Reading the interface of a minibinder against a DUF5701 family protein

The starting design is a 65-residue minibinder that lays its first strand alongside a strand of the target, a DUF5701 family protein from the Terrabacteria group. Its third and fourth strands cover a target helix and nearby hydrophobic residues, while its first helix sits at the edge of the site.

Target sequence: MAPYRPIEQVVLPRPDAYLLLDVDRGEEFRGVRPEEALPTVLGRGRSPLTIEEGVAVVTHTPELLEKNRCFMLSGSRRGDRRVPAMWISERAPKLGWCWDGNPHDWLGVASAGSRRG

Starting binder: VALEFPSKSARRALREARRAIEEEGARNAAVVIRDEDPEDDEGWRSVAHLNDDGRLRRVRFRLEQ

Co-folded model of the target and the binder:
């Protein structure tokens, strides 16, 4: 029962506080299986968000998380097929997960252009 | 939710985020705090982040589907 950790392809800055730049919620990946979307994100030179990064982004820019405009946080995994996601339920942000083989037409795949630390 | 005062590195990062947007053309920026707590015994995860007002918060989430 491993905790969620950054995936191998995510390289985090060394400092305990760093910048995440050029964040996009990846609406083009709505309806695409998370497992199929991740290679495309990486192939564009972008990096998927970790759980911690998703929480930070929603705090800084709450409008990025809207009902029906939510996103996966494919940068954190626990060694199984679960992919973290943030959405809105009961008028509040929620942190949960979805199967990497299941497409959802209301979940994008969040990514960033760079990290600066 | 408990409010804490941000560290020196967190305050610096917040200033740099503003600079990146206003002066360097970044579309957006967020300050991320690497304060990782493993999931506890009931699936709760504690995540630290920096509010818009510059204060550090720790929020607990339970993973749901």
């Amino acid at each position: 029962m491993a905790p969620y950790r950054p995936i191998e392809q995510v390289v985090l800055p060394r400092p305990d506080a760093y910048l995440l730049l050029d964040v996009d919620r990846g609406e083009e990946f709505r309806g695409v299986r998370p497992e199929e979307a991740l290679p495309t994100v990486l192939g564009r030179g972008r990096s998927p968000l970790t759980i911690e990064e998703g929480v930070a982004v929603v705090t800084h820019t709450p409008e990025l998380l809207e009902k029906n405009r939510c996103f996966m946080l494919s940068g954190s995994r626990r060694g199984d097929r679960r992919v973290p996601a943030m959405w809105i339920s009961e008028r509040a942000p929620k942190l949960g997960w979805c199967w990497d083989g299941n497409p959802h037409d209301w979940l994008g795949v969040a990514s960033a252009g760079s990290r600066r630390g | 939710v408990a409010l804490e005062f941000p560290s020196k590195s967190a305050r610096r990062a917040l200033r740099e985020a503003r600079r990146a947007i206003e002066e360097e053309g970044a579309r957006n920026a967020a300050v991320v705090i690497r304060d990782e707590d493993p999931e506890d015994d009931e699936g709760w995860r504690s995540v630290a982040h920096l509010n818009d007002d510059g204060r550090l918060r720790r929020v607990r989430f339970r993973l749901e589907q």

All structures and effects here come from computer prediction, with no experiment to confirm them. Each candidate is built on and compared with the reference, meaning the best design so far. Mutations are always in the binder.

The first candidate changes Asn28 to Asp. This loop asparagine hydrogen-bonds to the backbone of target Asp22 and Val23. Compared with the reference, the mutation produces looser predicted binding. The model finds no reliable placement, perhaps because Asp cannot donate the amide's hydrogen bonds and brings negative charge near Asp22.

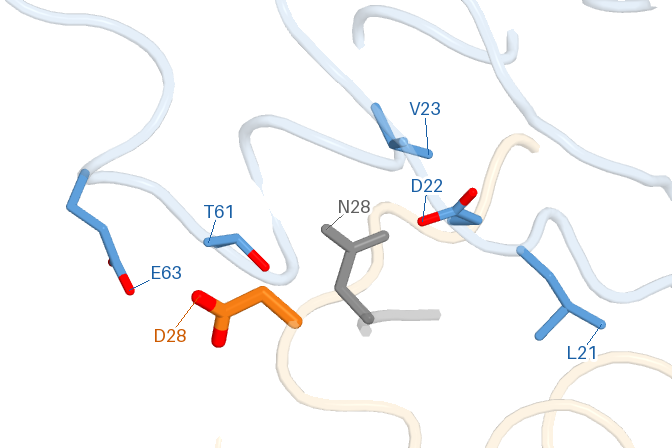
Asn28 to Asp, overlaid on the earlier pose near target Asp22 and Val23, with the old side chain gray, the new one orange and target residues blue. These views use one predicted model apiece and draw its polar contacts as dashes; the discussion ignores those that don't recur across predictions.

Next is Leu50 to Met, in the third strand, where the backbone hydrogen-bonds to target His60. Predicted binding goes down, and the pose becomes uncertain. Met has the same backbone, so that contact does not explain the loss.

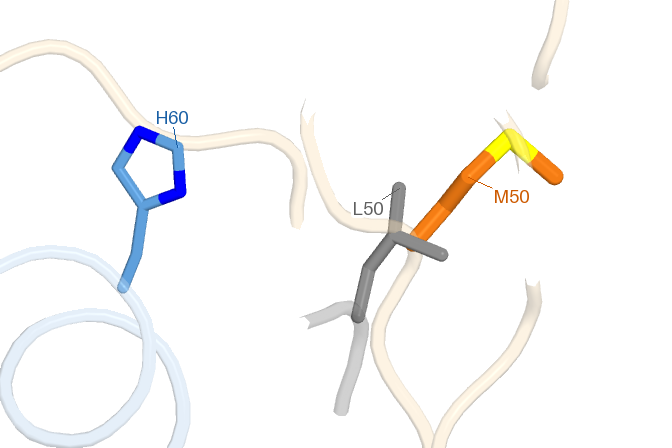
Leu50 to Met beside target His60.

Ile33 to Val shortens a first-strand residue resting against target Ala17. By the model's reckoning, this variant binds about as well as the reference, which stays unchanged. Valine only grazes target Asp16 and Ala17, suggesting that the extra methyl matters little.

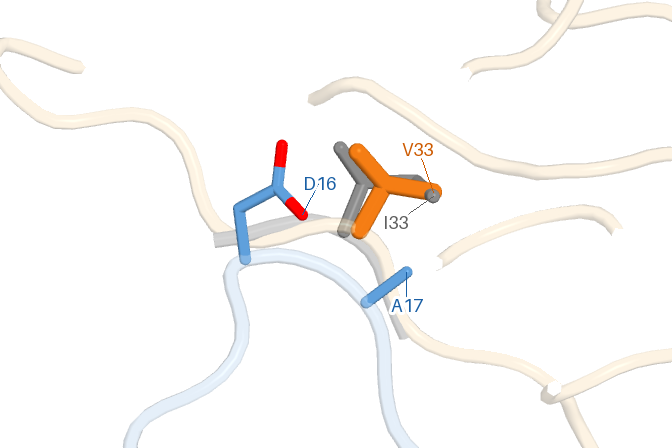
Ile33 to Val beside target Asp16 and Ala17.

Asp40 to Glu lengthens a second-strand residue with no lasting target contact. It produces much tighter predicted binding and becomes the reference. Glutamate lies against target Pro3 and hydrogen-bonds to the backbone of Tyr4, so the added methylene probably lets the same charge reach a partner.

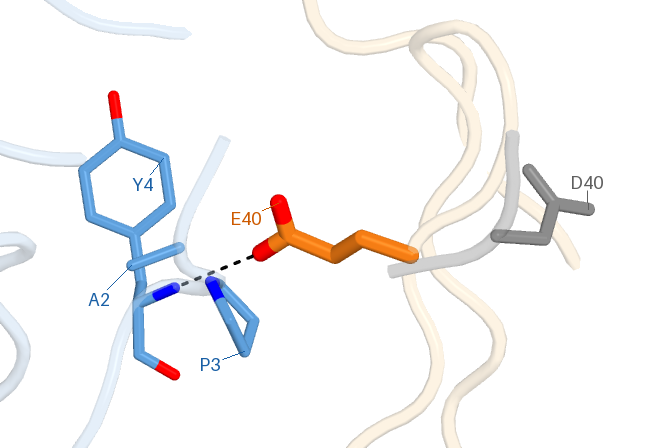
Asp40 to Glu beside target Ala2, Pro3 and Tyr4.

Asn28 to Trp comes paired with Gln65 to Asn. The asparagine holds target Asp22 and Val23, and the terminal glutamine leans on target Trp97. Predicted binding falls sharply, with no dependable pose. Tryptophan may be too bulky for the loop, though either mutation could be responsible.

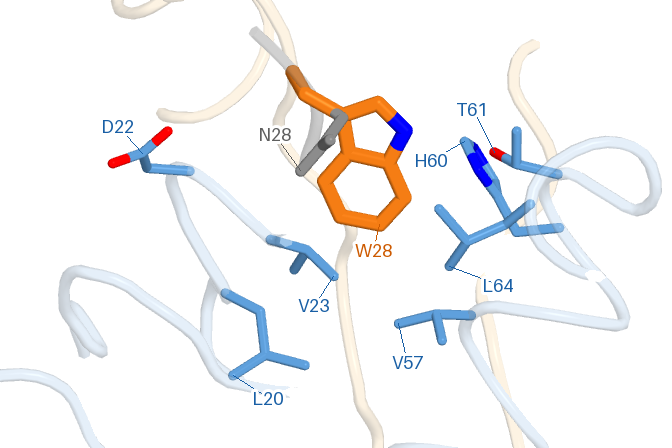
Asn28 to Trp near target Asp22, Val23, His60 and Leu64.

Another pair is Arg34 to Ala with Leu50 to Met. Loop residue Arg34 contacts target Leu12, Asp16 and Tyr18 and hydrogen-bonds to the Pro13 backbone, while Leu50 bonds to target His60. The model rates this a far weaker binder and cannot place it confidently. Losing arginine's reach plausibly hurts, but Met50 is already unfavorable alone.

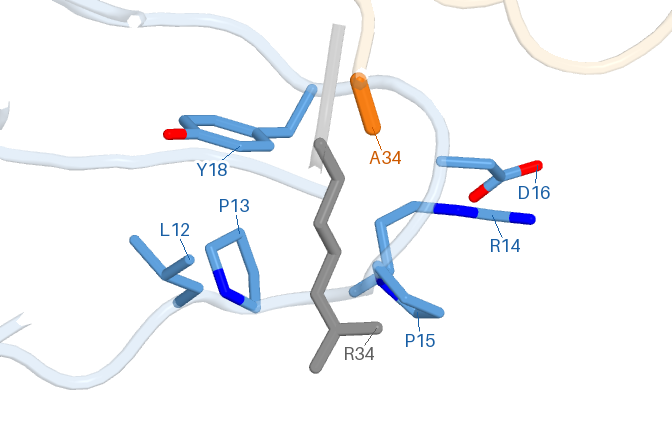
Arg34 to Ala beside target Leu12, Pro13, Asp16 and Tyr18.

Arg27 to Ile and Glu36 to Lys alter two loops. Arg27 forms salt bridges with target Asp22 and Asp24, whereas Glu36 just brushes target Arg5. Together they produce much looser predicted binding. Isoleucine hardly reaches Asp22, and lysine has no stable partner. The lost salt bridges are the likelier cause, though neither mutation is tested alone.

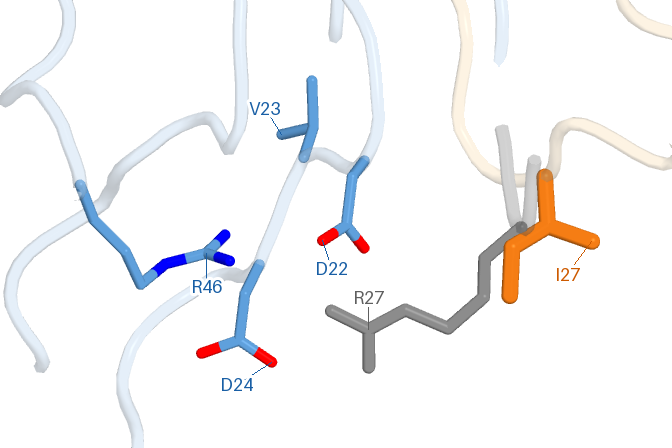
Arg27 to Ile near target Asp22, Asp24 and Arg46.

Glu16 to Arg, in the helix, accompanies Ala29 to Leu, in the first strand. The glutamate grazes target Leu19, and the alanine lightly meets target Leu20, Leu21, His60 and Thr61. Predicted binding stays put, and so does the reference. Leucine settles against Leu21, while arginine bonds to the target's Gly117 backbone but approaches the like-charged Arg116. Gains and costs may cancel.

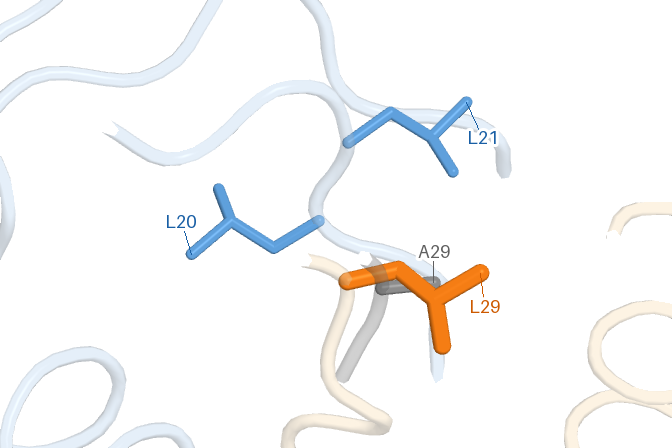
Ala29 to Leu beside target Leu20 and Leu21.

Leu14 to Val changes a helix residue in marginal contact with target His60. By the model's reckoning, the variant is a much weaker binder. Valine loses that contact, which seems too little to explain the drop. Its beta-branched side chain may suit the helix or the binder's core poorly.

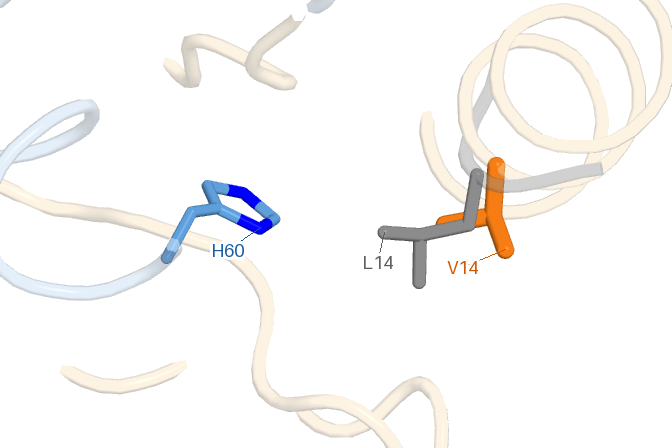
Leu14 to Val near target His60.

Ala13 to Leu enlarges the neighboring helix residue, which scarcely reaches target Leu19. This produces tighter predicted binding, and the candidate becomes the reference, keeping Glu40. Leucine spreads across target Ala17, Tyr18 and Leu19, probably burying hydrophobic surface that alanine leaves open.

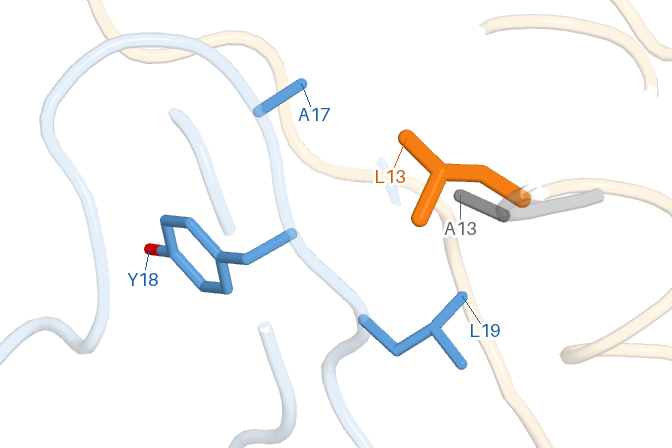
Ala13 to Leu beside target Ala17, Tyr18 and Leu19.

Ala29 to Met revisits the small residue near target Leu20, Leu21, His60 and Thr61. Predicted binding drops steeply. Methionine touches Leu21, but the salt bridges from binder Glu24 to target Arg116 and binder Arg27 to target Asp22 disappear. Since leucine is tolerated in an earlier pair, the trouble may be methionine's longer shape or the changed surroundings rather than bulk alone.

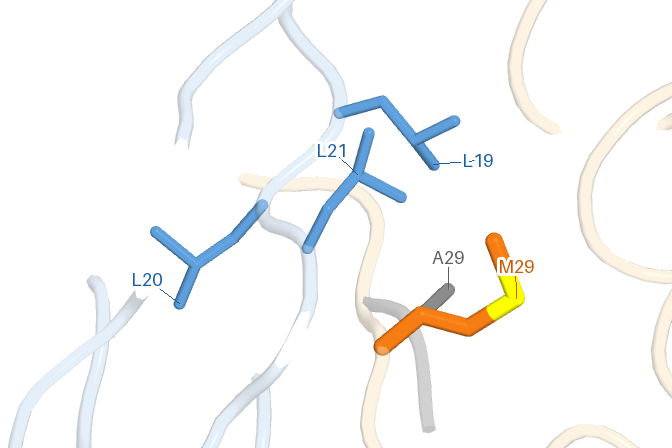
Ala29 to Met beside target Leu19, Leu20 and Leu21.

Glu36 to Met is combined with Glu40 to Tyr. Glu36 skims target Arg5 and Pro15, while Glu40 contacts target Pro3 and Tyr4 and bonds to the latter's backbone. The model makes this a far weaker binder. Neither replacement keeps a steady contact, and losing the Glu40 anchor is the natural suspect.

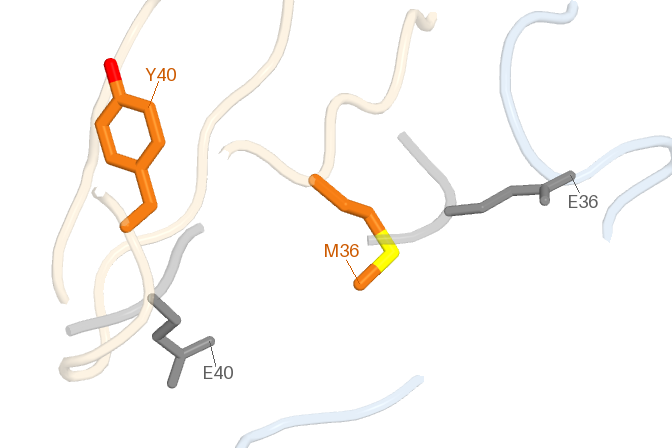
Glu40 to Tyr and Glu36 to Met, with the old binder overlaid on the new pose and no target residue close enough to draw.

Glu40 to Gly, on its own, removes the side chain that meets target Pro3 and Tyr4. It produces much looser predicted binding. Like Asp and Tyr, glycine makes no lasting contact, which suggests that this site needs glutamate's combination of reach and hydrogen bonding. Glycine may also loosen the strand.

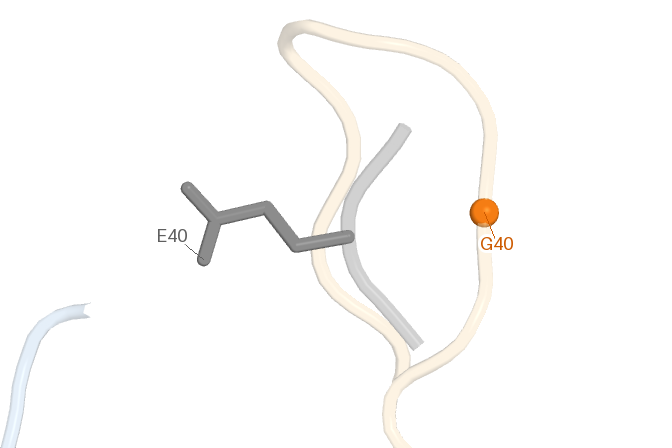
Glu40 to Gly, with the old binder overlaid on the new pose and no target residue near enough to show.

Phe61 to Glu replaces a fourth-strand ring nestled against target Val55, Lys94 and Leu95. Predicted binding goes down a long way. Glutamate engages none of them, probably because this largely nonpolar patch is a costly place for a charge, even with lysine nearby.

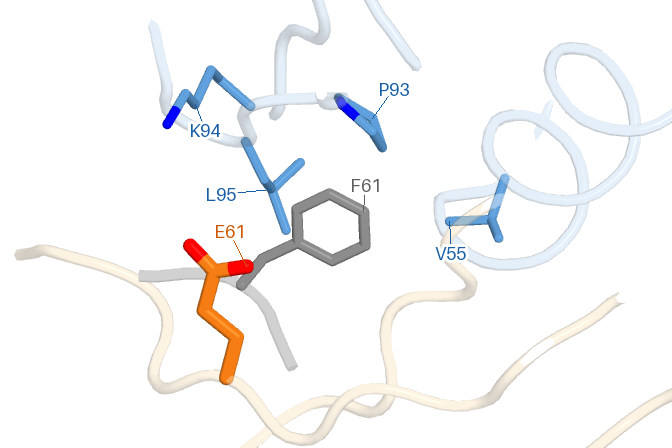
Phe61 to Glu near target Val55, Pro93, Lys94 and Leu95.

Asn28 to Phe arrives with Arg62 to Met. Asn28 grips target Asp22 and Val23, and Arg62, in the fourth strand, only brushes target Leu95. By the model's reckoning, the variant binds far more weakly. Phenylalanine keeps the backbone bond to Asp22 and reaches target Leu64 but gives up Val23, while methionine remains peripheral. The pair cannot be separated, but every replacement tried at 28 is consistent with a need for the small, neutral amide.

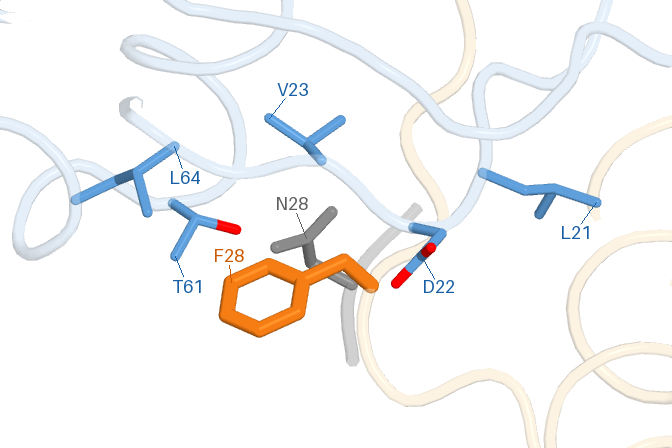
Asn28 to Phe near target Asp22, Val23 and Leu64.

Arg45 to Lys keeps the charge of a third-strand residue that touches target Ile51 and Leu95, pairs with Glu52 and hydrogen-bonds to the Tyr4 backbone. The mutation produces looser predicted binding. Lysine retains everything except the Tyr4 bond, so arginine's broader guanidinium group probably helps by serving both polar partners at once.

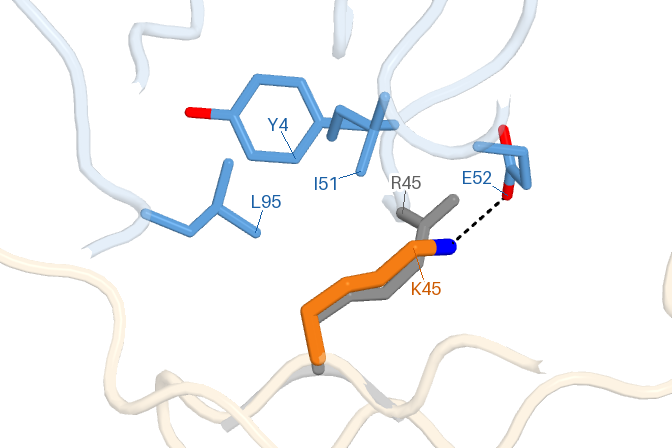
Arg45 to Lys among target Tyr4, Ile51, Glu52 and Leu95.

Binder Ala17 to Ser adds a hydroxyl to a helix residue at the fringe of target Leu19. Predicted binding stays about level, and the reference stands. Serine makes the same faint contact, suggesting that either small residue fits.

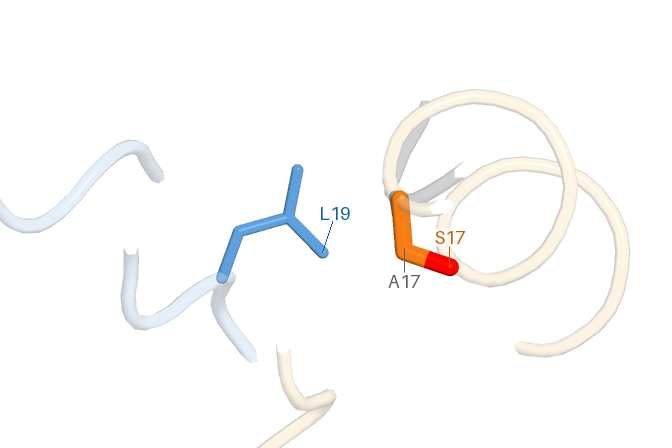
Binder Ala17 to Ser near target Leu19.

Ala26 to Val and Asp37 to Asn both fall in loops. Ala26 has no regular target contact, and Asp37 grazes target Arg5. The model rates this variant a stronger binder, making it the reference. Valine rests against target Leu21 and Asp22, while asparagine has no steady partner. The new packing is a plausible explanation, although removing a charge could also contribute.

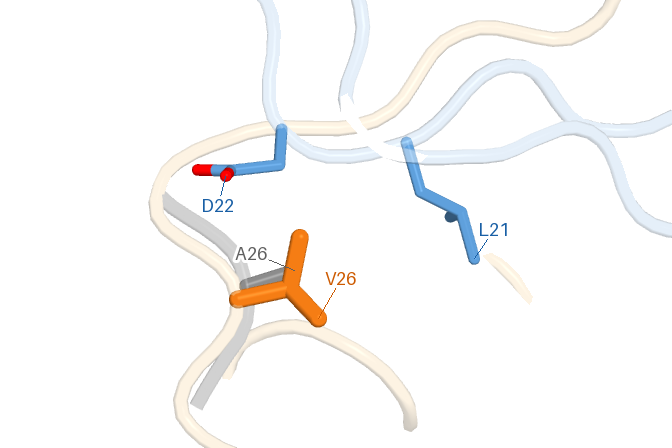
Ala26 to Val beside target Leu21 and Asp22.

That candidate is the best overall, carrying Ala13 to Leu, Ala26 to Val, Asp37 to Asn and Asp40 to Glu. It has a confidently modelled interface and is predicted to bind far better than the starting design.

Final binder: VALEFPSKSARRLLREARRAIEEEGVRNAAVVIRDENPEEDEGWRSVAHLNDDGRLRRVRFRLEQ

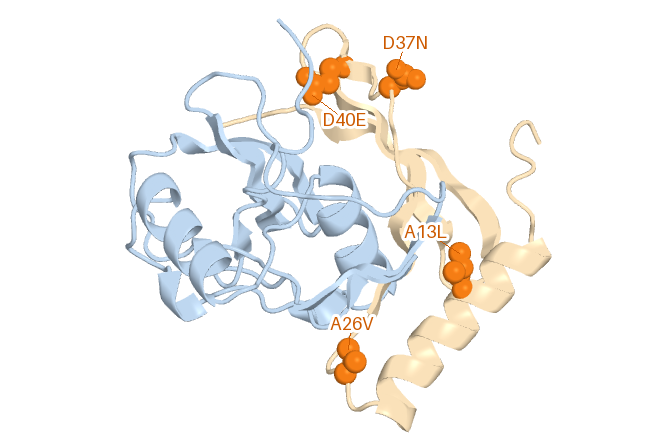
The final complex, with the target pale blue, the binder pale orange and side chains that differ from the start as orange spheres.

For this target, the predictions favor a strand that pairs binder Ala30 and Val32 with the backbone of target Leu20 and Tyr18, flanked by polar side chains with suitable reach. Binder Glu40 and Arg45 hold the target's Tyr4 backbone, with Arg45 also pairing with Glu52, and binder Asn28 fits the target loop at Asp22 and Val23. Arginines at 27 and 34 look worth keeping for the acidic loop and the stretch from Leu12 to Tyr18, although both are changed only in pairs.

The predictions also favor hydrophobic cover from binder Leu13 by target Ala17, Phe61 over target Val55 and Leu95, and probably Val26 by target Leu21, with leucines retained at 14 and 50. Binder positions 17 and 33 tolerate the conservative swaps tried. The changes to avoid are an acid at 61, an acid or probably an aromatic ring at 28, methionine at 29 or 50, valine at 14, and shorter side chains at 40 or 45.